# Substitutions in a minibinder against a Rap1a immunity protein domain

One tyrosine stood out on this target site: it sat on a helix, and three side chains of the starting binder, all hydrophobic, lay against it. The target was a Rap1a immunity protein domain-containing protein from Hyphomicrobiales, and the sequence shown may be one domain of it. The binder was a minibinder of 82 residues. Every structure and every outcome described here was computed; none was measured.

Target sequence: MTRARKLKISSILAGSLVFAIDSTAFADQQFDADKVMKEMDEVQRYTYLAGVIEGLAVARYMKDGKQSAGMNCIYDWFYDDKSTVDTIYAAFRKYGTYPPGSVVDVLAKQKCGE

Starting binder sequence: MSPEEFEEFIAEFLDEEEFQELEEEFKEAENFEELIEAFRSFKDFKIEAREKLKDLTAEELLNLFTTAFAYLLKAFEERKKQ

Here is the predicted structure of the unmutated complex.
């Protein structure tokens, strides 16, 4: 019968697959800019960005010795410039494997300095 | 920041009625454009709060504003509940 021919080969192959499964599971759990674009609706995405902007704005305010000019630049860039959200989304598509907060931080620094 | 700490902080150091009005603005937002306007009002609230709270550390300020943000999002989501 042909059943006996595969017993030991099957055991060896099963051991090799364990490592591949671990890599796949790890990658699937990462939160990145691609997940923001693909798994959130427009309202969820905007509110997520508003949270990121708050963190960046407060950080800038404190780095500037509690001076508001840099923080206000970040607020004005996000809330008052209607092109900013589309700029951020384009960056999320281009840098899909990056943490979305890091992508926004880079864009905010490009606009408002450090 | 816990809800209890936040509510005490607003009542003691900020304008509780102004924050309640902001919550109503988020609750009453009926579309995306009105939500954006509500976020602009929240921006203004944060600027005023910083002027009153100059002694806060970065962590305290962030905790305060992220907690406030959670309250405002909750108000908005209650309006939009299916």
């Amino acid at each position: 019968m042909t059943r006996a021919r595969k017993l030991k080969i099957s055991s060896i192959l099963a051991g090799s697959l364990v490592f591949a499964i671990d890599s796949t599971a790890f990658a699937d759990q990462q939160f990145d800019a691609d997940k923001v674009m693909k798994e959130m609706d427009e309202v969820q995405r905007y509110t997520y960005l508003a949270g990121v902007i708050e963190g960046l704005a407060v950080a800038r305010y404190m780095k500037d010795g509690k001076q508001s000019a840099g923080m206000n630049c970040i607020y004005d860039w996000f809330y008052d410039d209607k092109s900013t959200v589309d700029t951020i989304y384009a960056a999320f598509r281009k840098y899909g494997t990056y943490p979305p907060g890091s992508v926004v931080d880079v864009l905010a620094k490009q606009k408002c300095g450090e | 920041m816990s809800p209890e700490e936040f509510e005490e902080f607003i009542a003691e150091f900020l304008d509780e009625e102004e924050f309640q009005e902001l919550e109503e603005e988020f609750k009453e937002a009926e579309n995306f454009e009105e939500l954006i306007e509500a976020f602009r009002s929240f921006k203004d609230f944060k600027i005023e709060a910083r002027e009153k709270l100059k002694d806060l550390t970065a962590e305290e300020l962030l905790n305060l504003f992220t907690t406030a943000f959670a309250y405002l999002l909750k108000a908005f989501e209650e309006r939009k509940k299916q």

That tyrosine was the target's Tyr46, touched by the binder's Phe32, Ile36 and Phe39. Nearby, the target's Asp76 and Asp80 gave the site negative charge. The binder met this surface mainly with helices 3 and 4. Each candidate below was compared with the current lead, which at first was the starting design. The headings name the substitutions, so a reader can pause there and guess.

## p.Leu73Val

The p.Leu73Val candidate underperformed the current lead in silico, by a plain margin, and was not kept. Leu73, on the binder's helix 4, had rested against the target's Thr47, and Val73 did the same. The contacts therefore did not explain the drop. Valine is smaller than leucine, so a slightly poorer fit was possible.

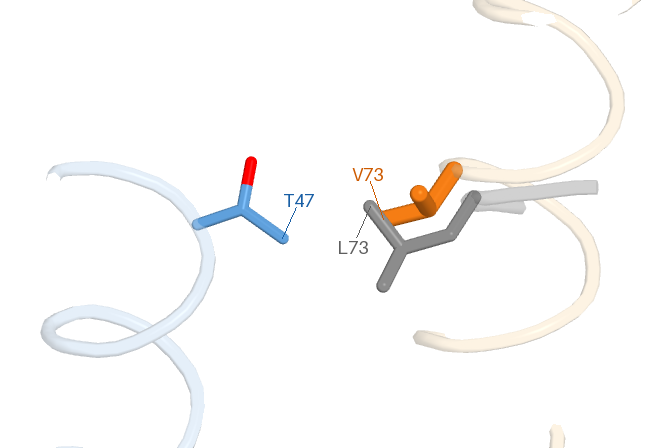
Close-up of p.Leu73Val near the target's Thr47, with the old side chain in gray, the new one in orange and the target's residues in blue. Each close-up shows one of several predicted models, with close polar atoms joined by dashes; the discussion ignores those that don't recur across predictions.

## p.Phe32Tyr

Computed binding went down sharply with p.Phe32Tyr, and the current lead stayed as it was. On the binder's helix 3, Phe32 had lain against the target's Glu42 and Tyr46. With tyrosine there, the model could not place the complex reliably, so no new contacts could be read. The substitution kept the aromatic ring and added a polar hydroxyl, which this spot perhaps accommodated poorly.

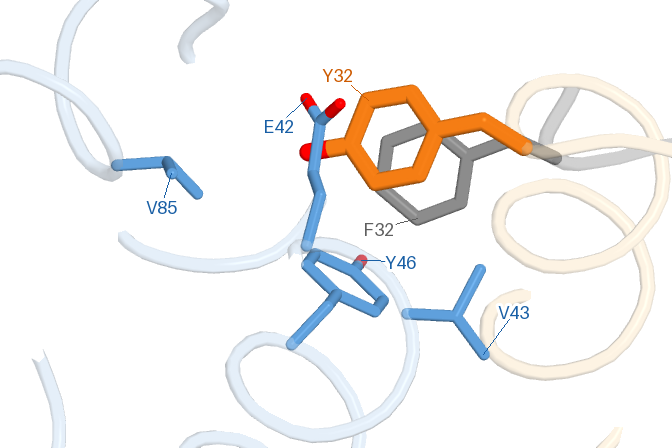
Close-up of p.Phe32Tyr with the target's Glu42, Val43, Tyr46 and Val85.

## p.Lys43Met

Replacing a lysine with methionine, p.Lys43Met was predicted to destabilize the complex strongly, and it was dropped. The binder's Lys43, on helix 3, had formed salt bridges with the target's Asp76 and Asp80 while lying along Tyr75 and Tyr79. The methionine version gave no dependable pose. Methionine is flexible and fairly long but uncharged, so the likely cost was the positive charge facing two aspartates.

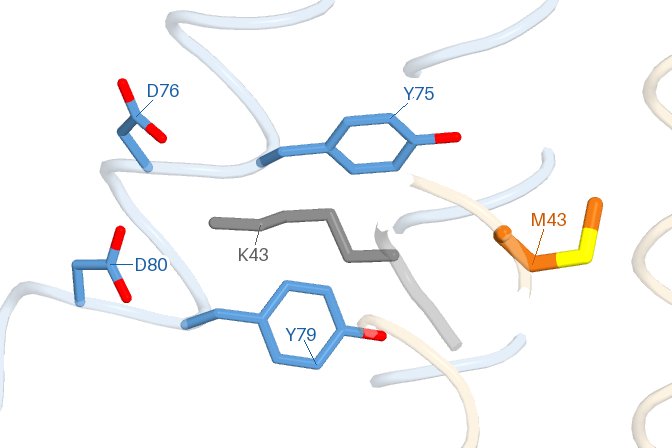
Close-up of p.Lys43Met, laid onto the earlier design's pose, with the target's Tyr75, Asp76, Tyr79 and Asp80.

## p.Phe69Leu

The p.Phe69Leu candidate plainly outperformed the current lead in silico and replaced it. Phe69, on the binder's helix 4, had touched the target's Thr47, Ala50 and Gly51, whereas Leu69 kept no steady contact with the target. The contact lists did not explain a gain that came with fewer contacts. One possibility was that the smaller leucine relieved crowding.

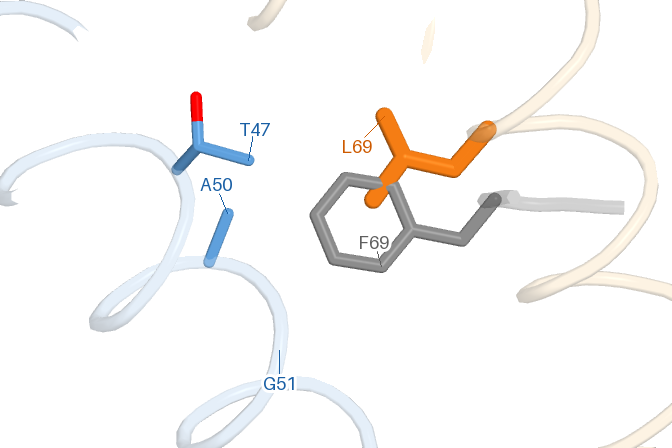
Close-up of p.Phe69Leu with the target's Thr47, Ala50 and Gly51.

## p.Ile47Leu

Computed binding fell far with p.Ile47Leu, made on the lead that now carried Leu69, and the substitution was rejected. Ile47, on the binder's helix 3, had rested against the target's Asn72. The leucine version had no trustworthy pose. The two side chains are equally hydrophobic in broad terms and have the same number of atoms, so the difference probably lay in shape, though the contacts could not confirm it.

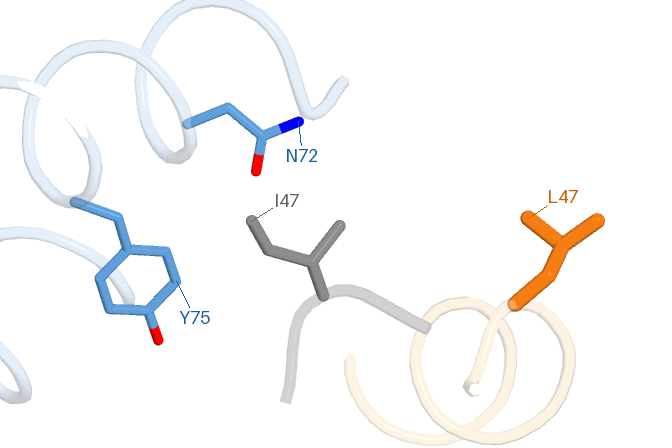
Close-up of p.Ile47Leu, laid onto the earlier design's pose, with the target's Asn72 and Tyr75.

## p.Phe39Val, p.Glu51Asp and p.Ala58Phe

Together, p.Phe39Val, p.Glu51Asp and p.Ala58Phe were predicted to destabilize the complex by a large margin, and none was carried forward. On the binder's helix 3, Phe39 had lain against the target's Tyr46, Ala50 and Tyr79, while Glu51 had made no steady contact. On helix 4, Ala58 had touched the target's Met62. The combined candidate yielded no reliable pose. Losing the large aromatic at 39 or adding one at 58 could each have hurt, but the blame could not be divided.

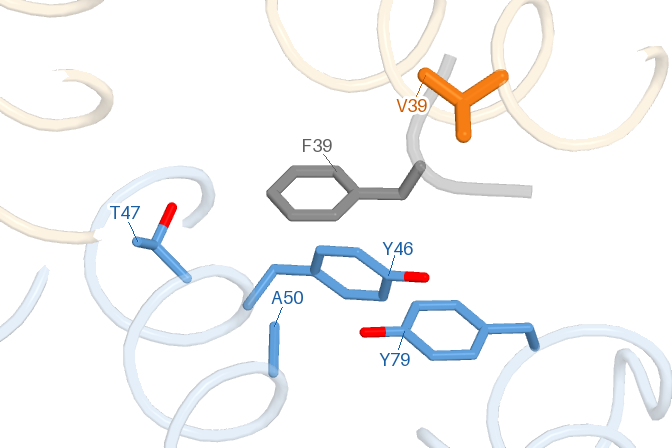
Close-up of p.Phe39Val, laid onto the earlier design's pose, with the target's Tyr46, Thr47, Ala50 and Tyr79.

## p.Phe32Tyr, on the lead with Leu69

Tried again on the newer lead, p.Phe32Tyr once more underperformed in silico by a wide margin, and Phe32 stayed. This time the pose could be read. The binder's Phe32 had touched the target's Glu42, Val43 and Tyr46; Tyr32 kept Glu42 and Tyr46 but lost Val43. That fitted the idea that an added polar group was unwelcome beside a hydrophobic neighbor.

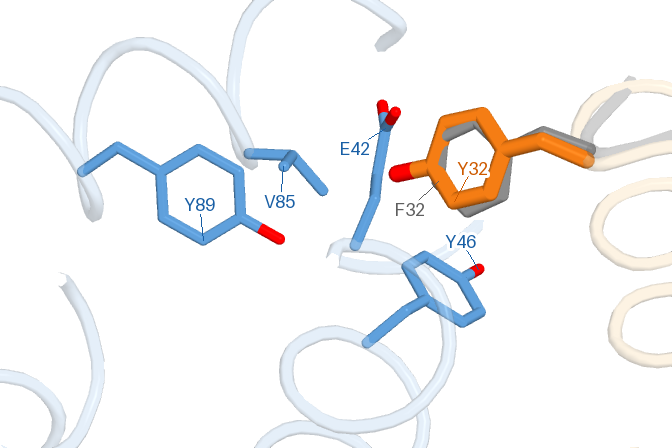
Close-up of p.Phe32Tyr, with the old binder laid onto the new pose, and the target's Glu42, Tyr46, Val85 and Tyr89.

## p.Arg50Tyr

With p.Arg50Tyr, computed binding went up by a large margin, and the candidate became the current lead. Arg50, on the binder's helix 3, had lain against the target's Tyr61 and Met71. Tyr50 kept both, added contact with the target's Tyr75 and formed a hydrogen bond to it. An aromatic ring with a hydroxyl probably suited this pocket of tyrosines and methionine better than a charged arginine did.

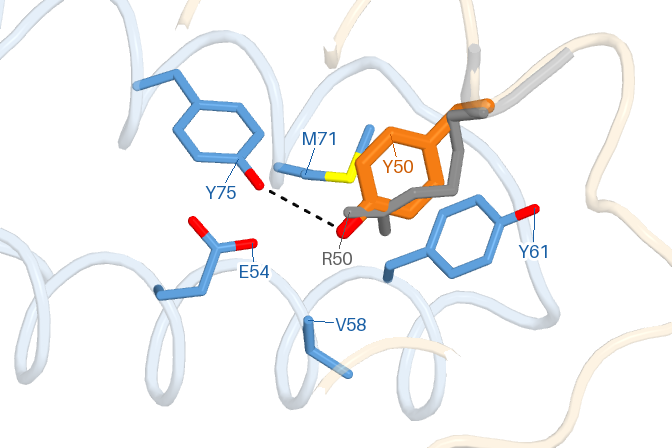
Close-up of p.Arg50Tyr, with the old binder laid onto the new pose, and the target's Glu54, Val58, Tyr61, Met71 and Tyr75.

## p.Ile36Lys

The p.Ile36Lys candidate performed about the same as the current lead in silico, so the lead was left unchanged. On the binder's helix 3, Ile36 had touched the target's Tyr46, and Lys36 still did. Elsewhere, the binder's Ile47 lost its contact with the target's Asn72. Lysine's long carbon chain may have replaced enough of isoleucine's hydrophobic surface to keep the balance even.

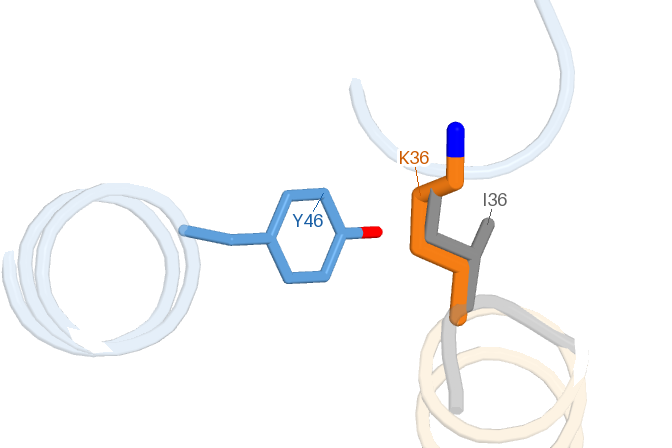
Close-up of p.Ile36Lys with the target's Tyr46.

## p.Phe6Leu, p.Leu61Val and p.Leu73Val

The combination of p.Phe6Leu, p.Leu61Val and p.Leu73Val was predicted to stabilize the complex, a plain gain, and all three entered the current lead. Position 6, on the binder's helix 1, had no steady target contact before or after. On helix 4, the binder's Leu61 had touched the target's Val58 and Tyr61; Val61 made only light contact with Val58 and Met62. Position 73 grazed the target's Thr47 either way.

Around them, the binder's Arg40 gained contact with the target's Tyr79 but lost its salt bridge with Asp80. Leu69 gained the target's Ala50, and Leu62 lost Val58. These mixed changes did not explain the gain, and no single substitution could be credited. In the starting design, p.Leu73Val alone had scored worse.

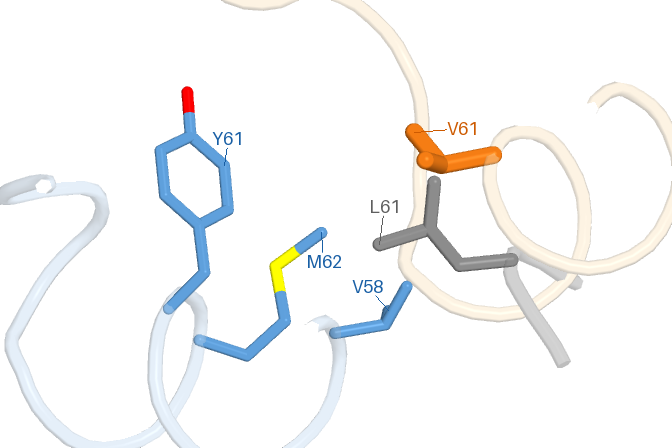
Close-up of p.Leu61Val with the target's Val58, Tyr61 and Met62.

## p.Lys74Val

Computed binding dropped steeply with p.Lys74Val, and the current lead kept its lysine. Position 74, on the binder's helix 4, had no steady target contact with either residue. The pose shifted, however, and the binder's Ile47 and Phe65 lost their contacts with the target's Asn72 and Glu54. Removing a charge and adding a hydrophobic side chain may have acted indirectly, but the contacts did not show how.

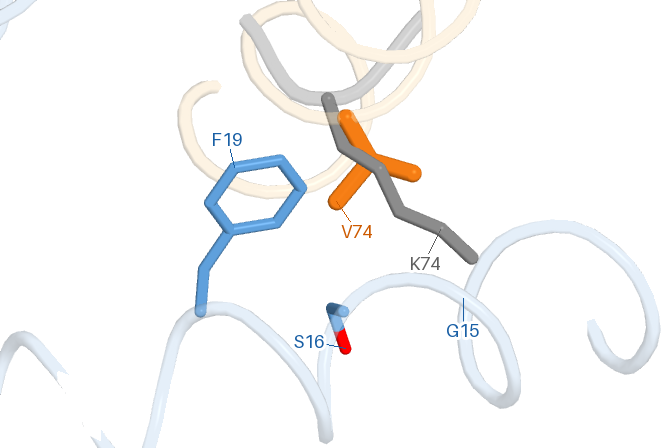
Close-up of p.Lys74Val, with the old binder laid onto the new pose, and the target's Gly15, Ser16 and Phe19.

## p.Phe65Tyr

The p.Phe65Tyr candidate was predicted to destabilize the complex strongly and was set aside. Phe65, on the binder's helix 4, had lain against the target's Glu54. Tyr65 touched Glu54 and Tyr75 only lightly. The added hydroxyl probably disturbed a fit that the plain ring had managed.

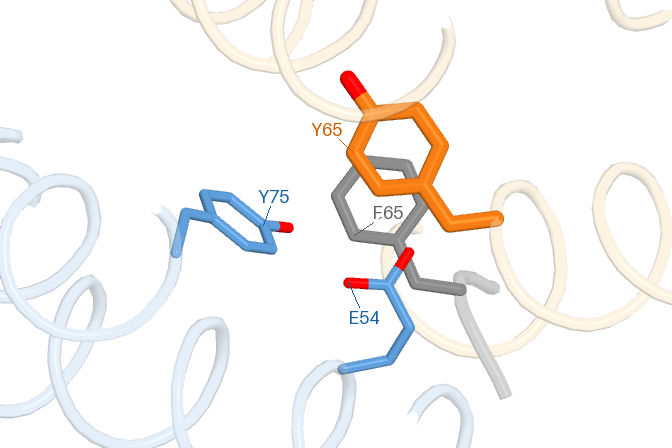
Close-up of p.Phe65Tyr with the target's Glu54 and Tyr75.

## p.Lys46Met

Far weaker binding was computed for p.Lys46Met, and the current lead was retained. The binder's Lys46, on helix 3, had formed a salt bridge with the target's Glu54 and had also touched Tyr75. Met46 made no steady contact. The pose shifted: the binder's Phe39 gained the target's Thr47, but Arg40 lost Tyr79, Ile47 lost Asn72, and Tyr50 lost its hydrogen bond to Tyr75. Loss of the positive charge opposite Glu54 was the likeliest cause.

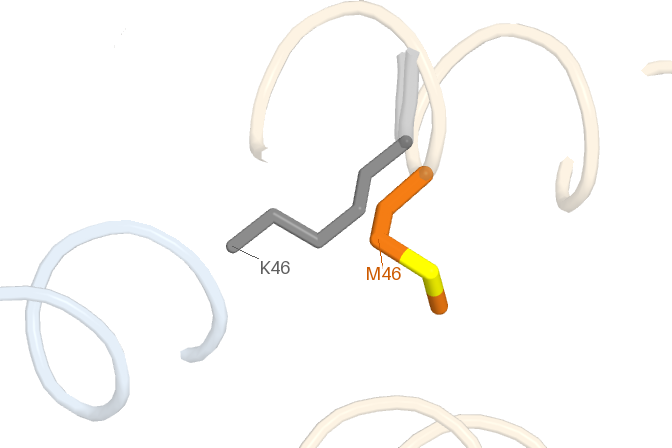
Close-up of p.Lys46Met, with the old binder laid onto the new pose and no target residue close enough to be drawn.

## p.Phe32Arg

The p.Phe32Arg candidate underperformed by a large margin in silico, and Phe32 remained. In the current lead it had touched the target's Glu42, Val43 and Tyr46. The arginine version gave no pose that could be trusted. A positive charge near Glu42 might have seemed attractive, but it evidently did not make up for the lost hydrophobic ring in the prediction.

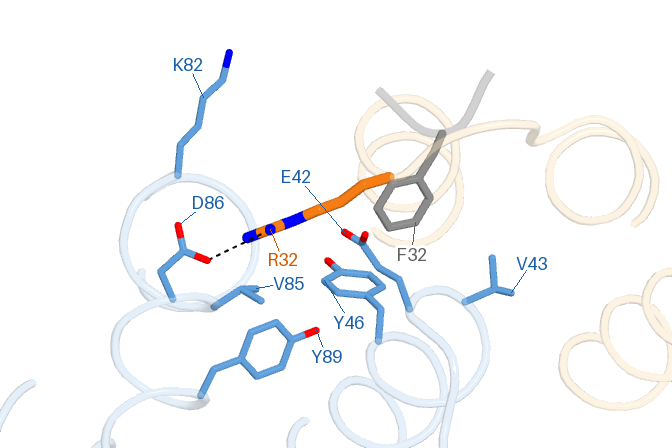
Close-up of p.Phe32Arg with the target's Glu42, Val43, Tyr46, Lys82, Val85, Asp86 and Tyr89.

## p.Val73His

Computed binding went down plainly, though not drastically, with p.Val73His, and valine was kept. The binder's Val73 had only grazed the target's Thr47, while His73 lay against it and formed a hydrogen bond. The pose also shifted: the binder's Phe39 gained Thr47, and Arg40 lost Tyr79. The larger, polar histidine may have forced that shift, at a cost the new hydrogen bond did not repay.

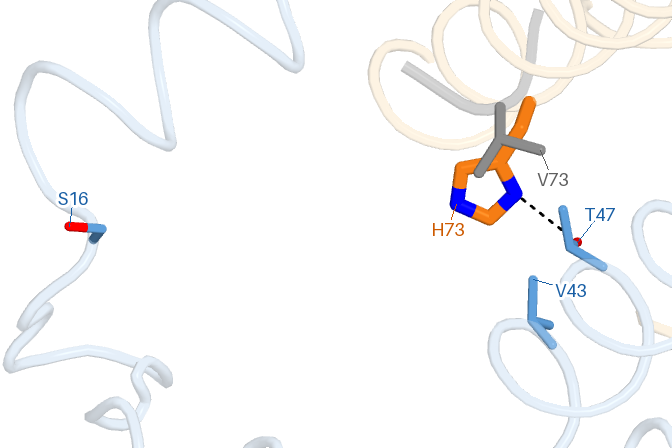
Close-up of p.Val73His with the target's Ser16, Val43 and Thr47.

## p.Leu56Asp

The p.Leu56Asp candidate was predicted to destabilize the complex severely, and the current lead stood. Leu56, in a binder loop, had made a hydrogen bond to the target's Lys66 through its backbone, not its side chain. Asp56 had no steady contact, and the binder took a different pose. An aspartate might have been expected to suit a lysine, yet the contacts did not show why it failed to. Placing a charge where a hydrophobic side chain had been may have upset the loop.

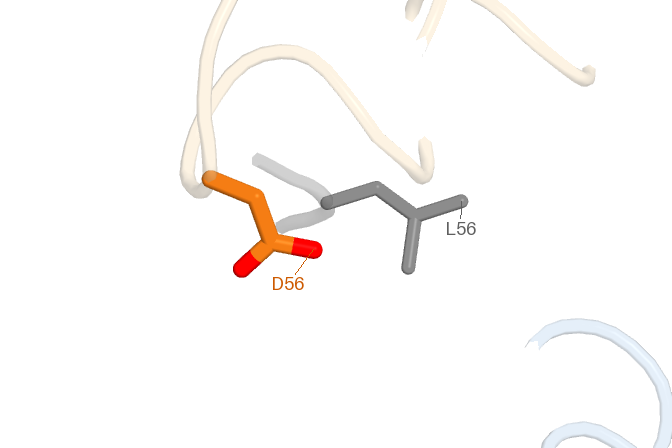
Close-up of p.Leu56Asp, with the old binder laid onto the new pose and no target residue close enough to be drawn.

## The best design

The overall best was the lead carrying p.Phe69Leu, p.Arg50Tyr, p.Phe6Leu, p.Leu61Val and p.Leu73Val. It far outperformed the starting design in silico, and its predicted interface was confident.

Best binder sequence: MSPEELEEFIAEFLDEEEFQELEEEFKEAENFEELIEAFRSFKDFKIEAYEKLKDLTAEEVLNLFTTALAYLVKAFEERKKQ

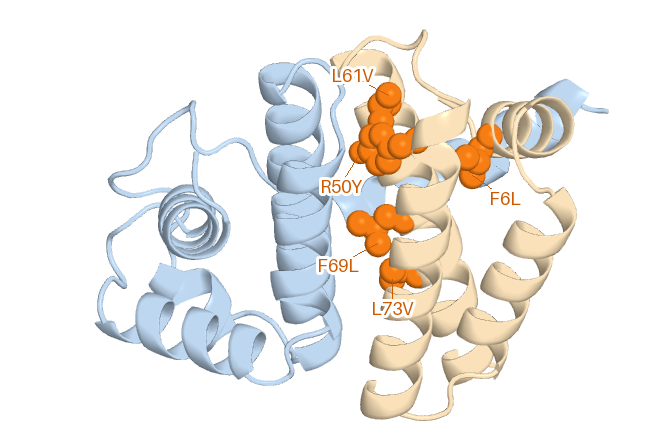
The whole final complex, with the target in pale blue, the binder in pale orange and the side chains that differ from the start as orange spheres.

## What this target wanted from a binder

The predictions favored a binder whose helix 3 carried most of the interface. At position 32 they favored phenylalanine beside the target's Glu42, Val43 and Tyr46; tyrosine and arginine both fared far worse. Lysines were favored at 43, facing Asp76 and Asp80, and at 46, facing Glu54, and uncharged methionine was to be avoided at either. Tyrosine at 50 was strongly preferred to arginine, near the target's Tyr61, Met71 and Tyr75. Isoleucine was favored over leucine at 47, while position 36 tolerated isoleucine or lysine.

On helix 4, the predictions favored phenylalanine over tyrosine at 65 and leucine over phenylalanine at 69. Valine at 73 remained uncertain: it was worse alone in the starting design but part of a better combination later, where histidine then did worse. The value of leucine at 6 and valine at 61 was likewise never isolated, nor was the harm from changing 39, 51 or 58. Away from the direct side-chain contacts, the predictions still advised against valine at 74 and aspartate at 56.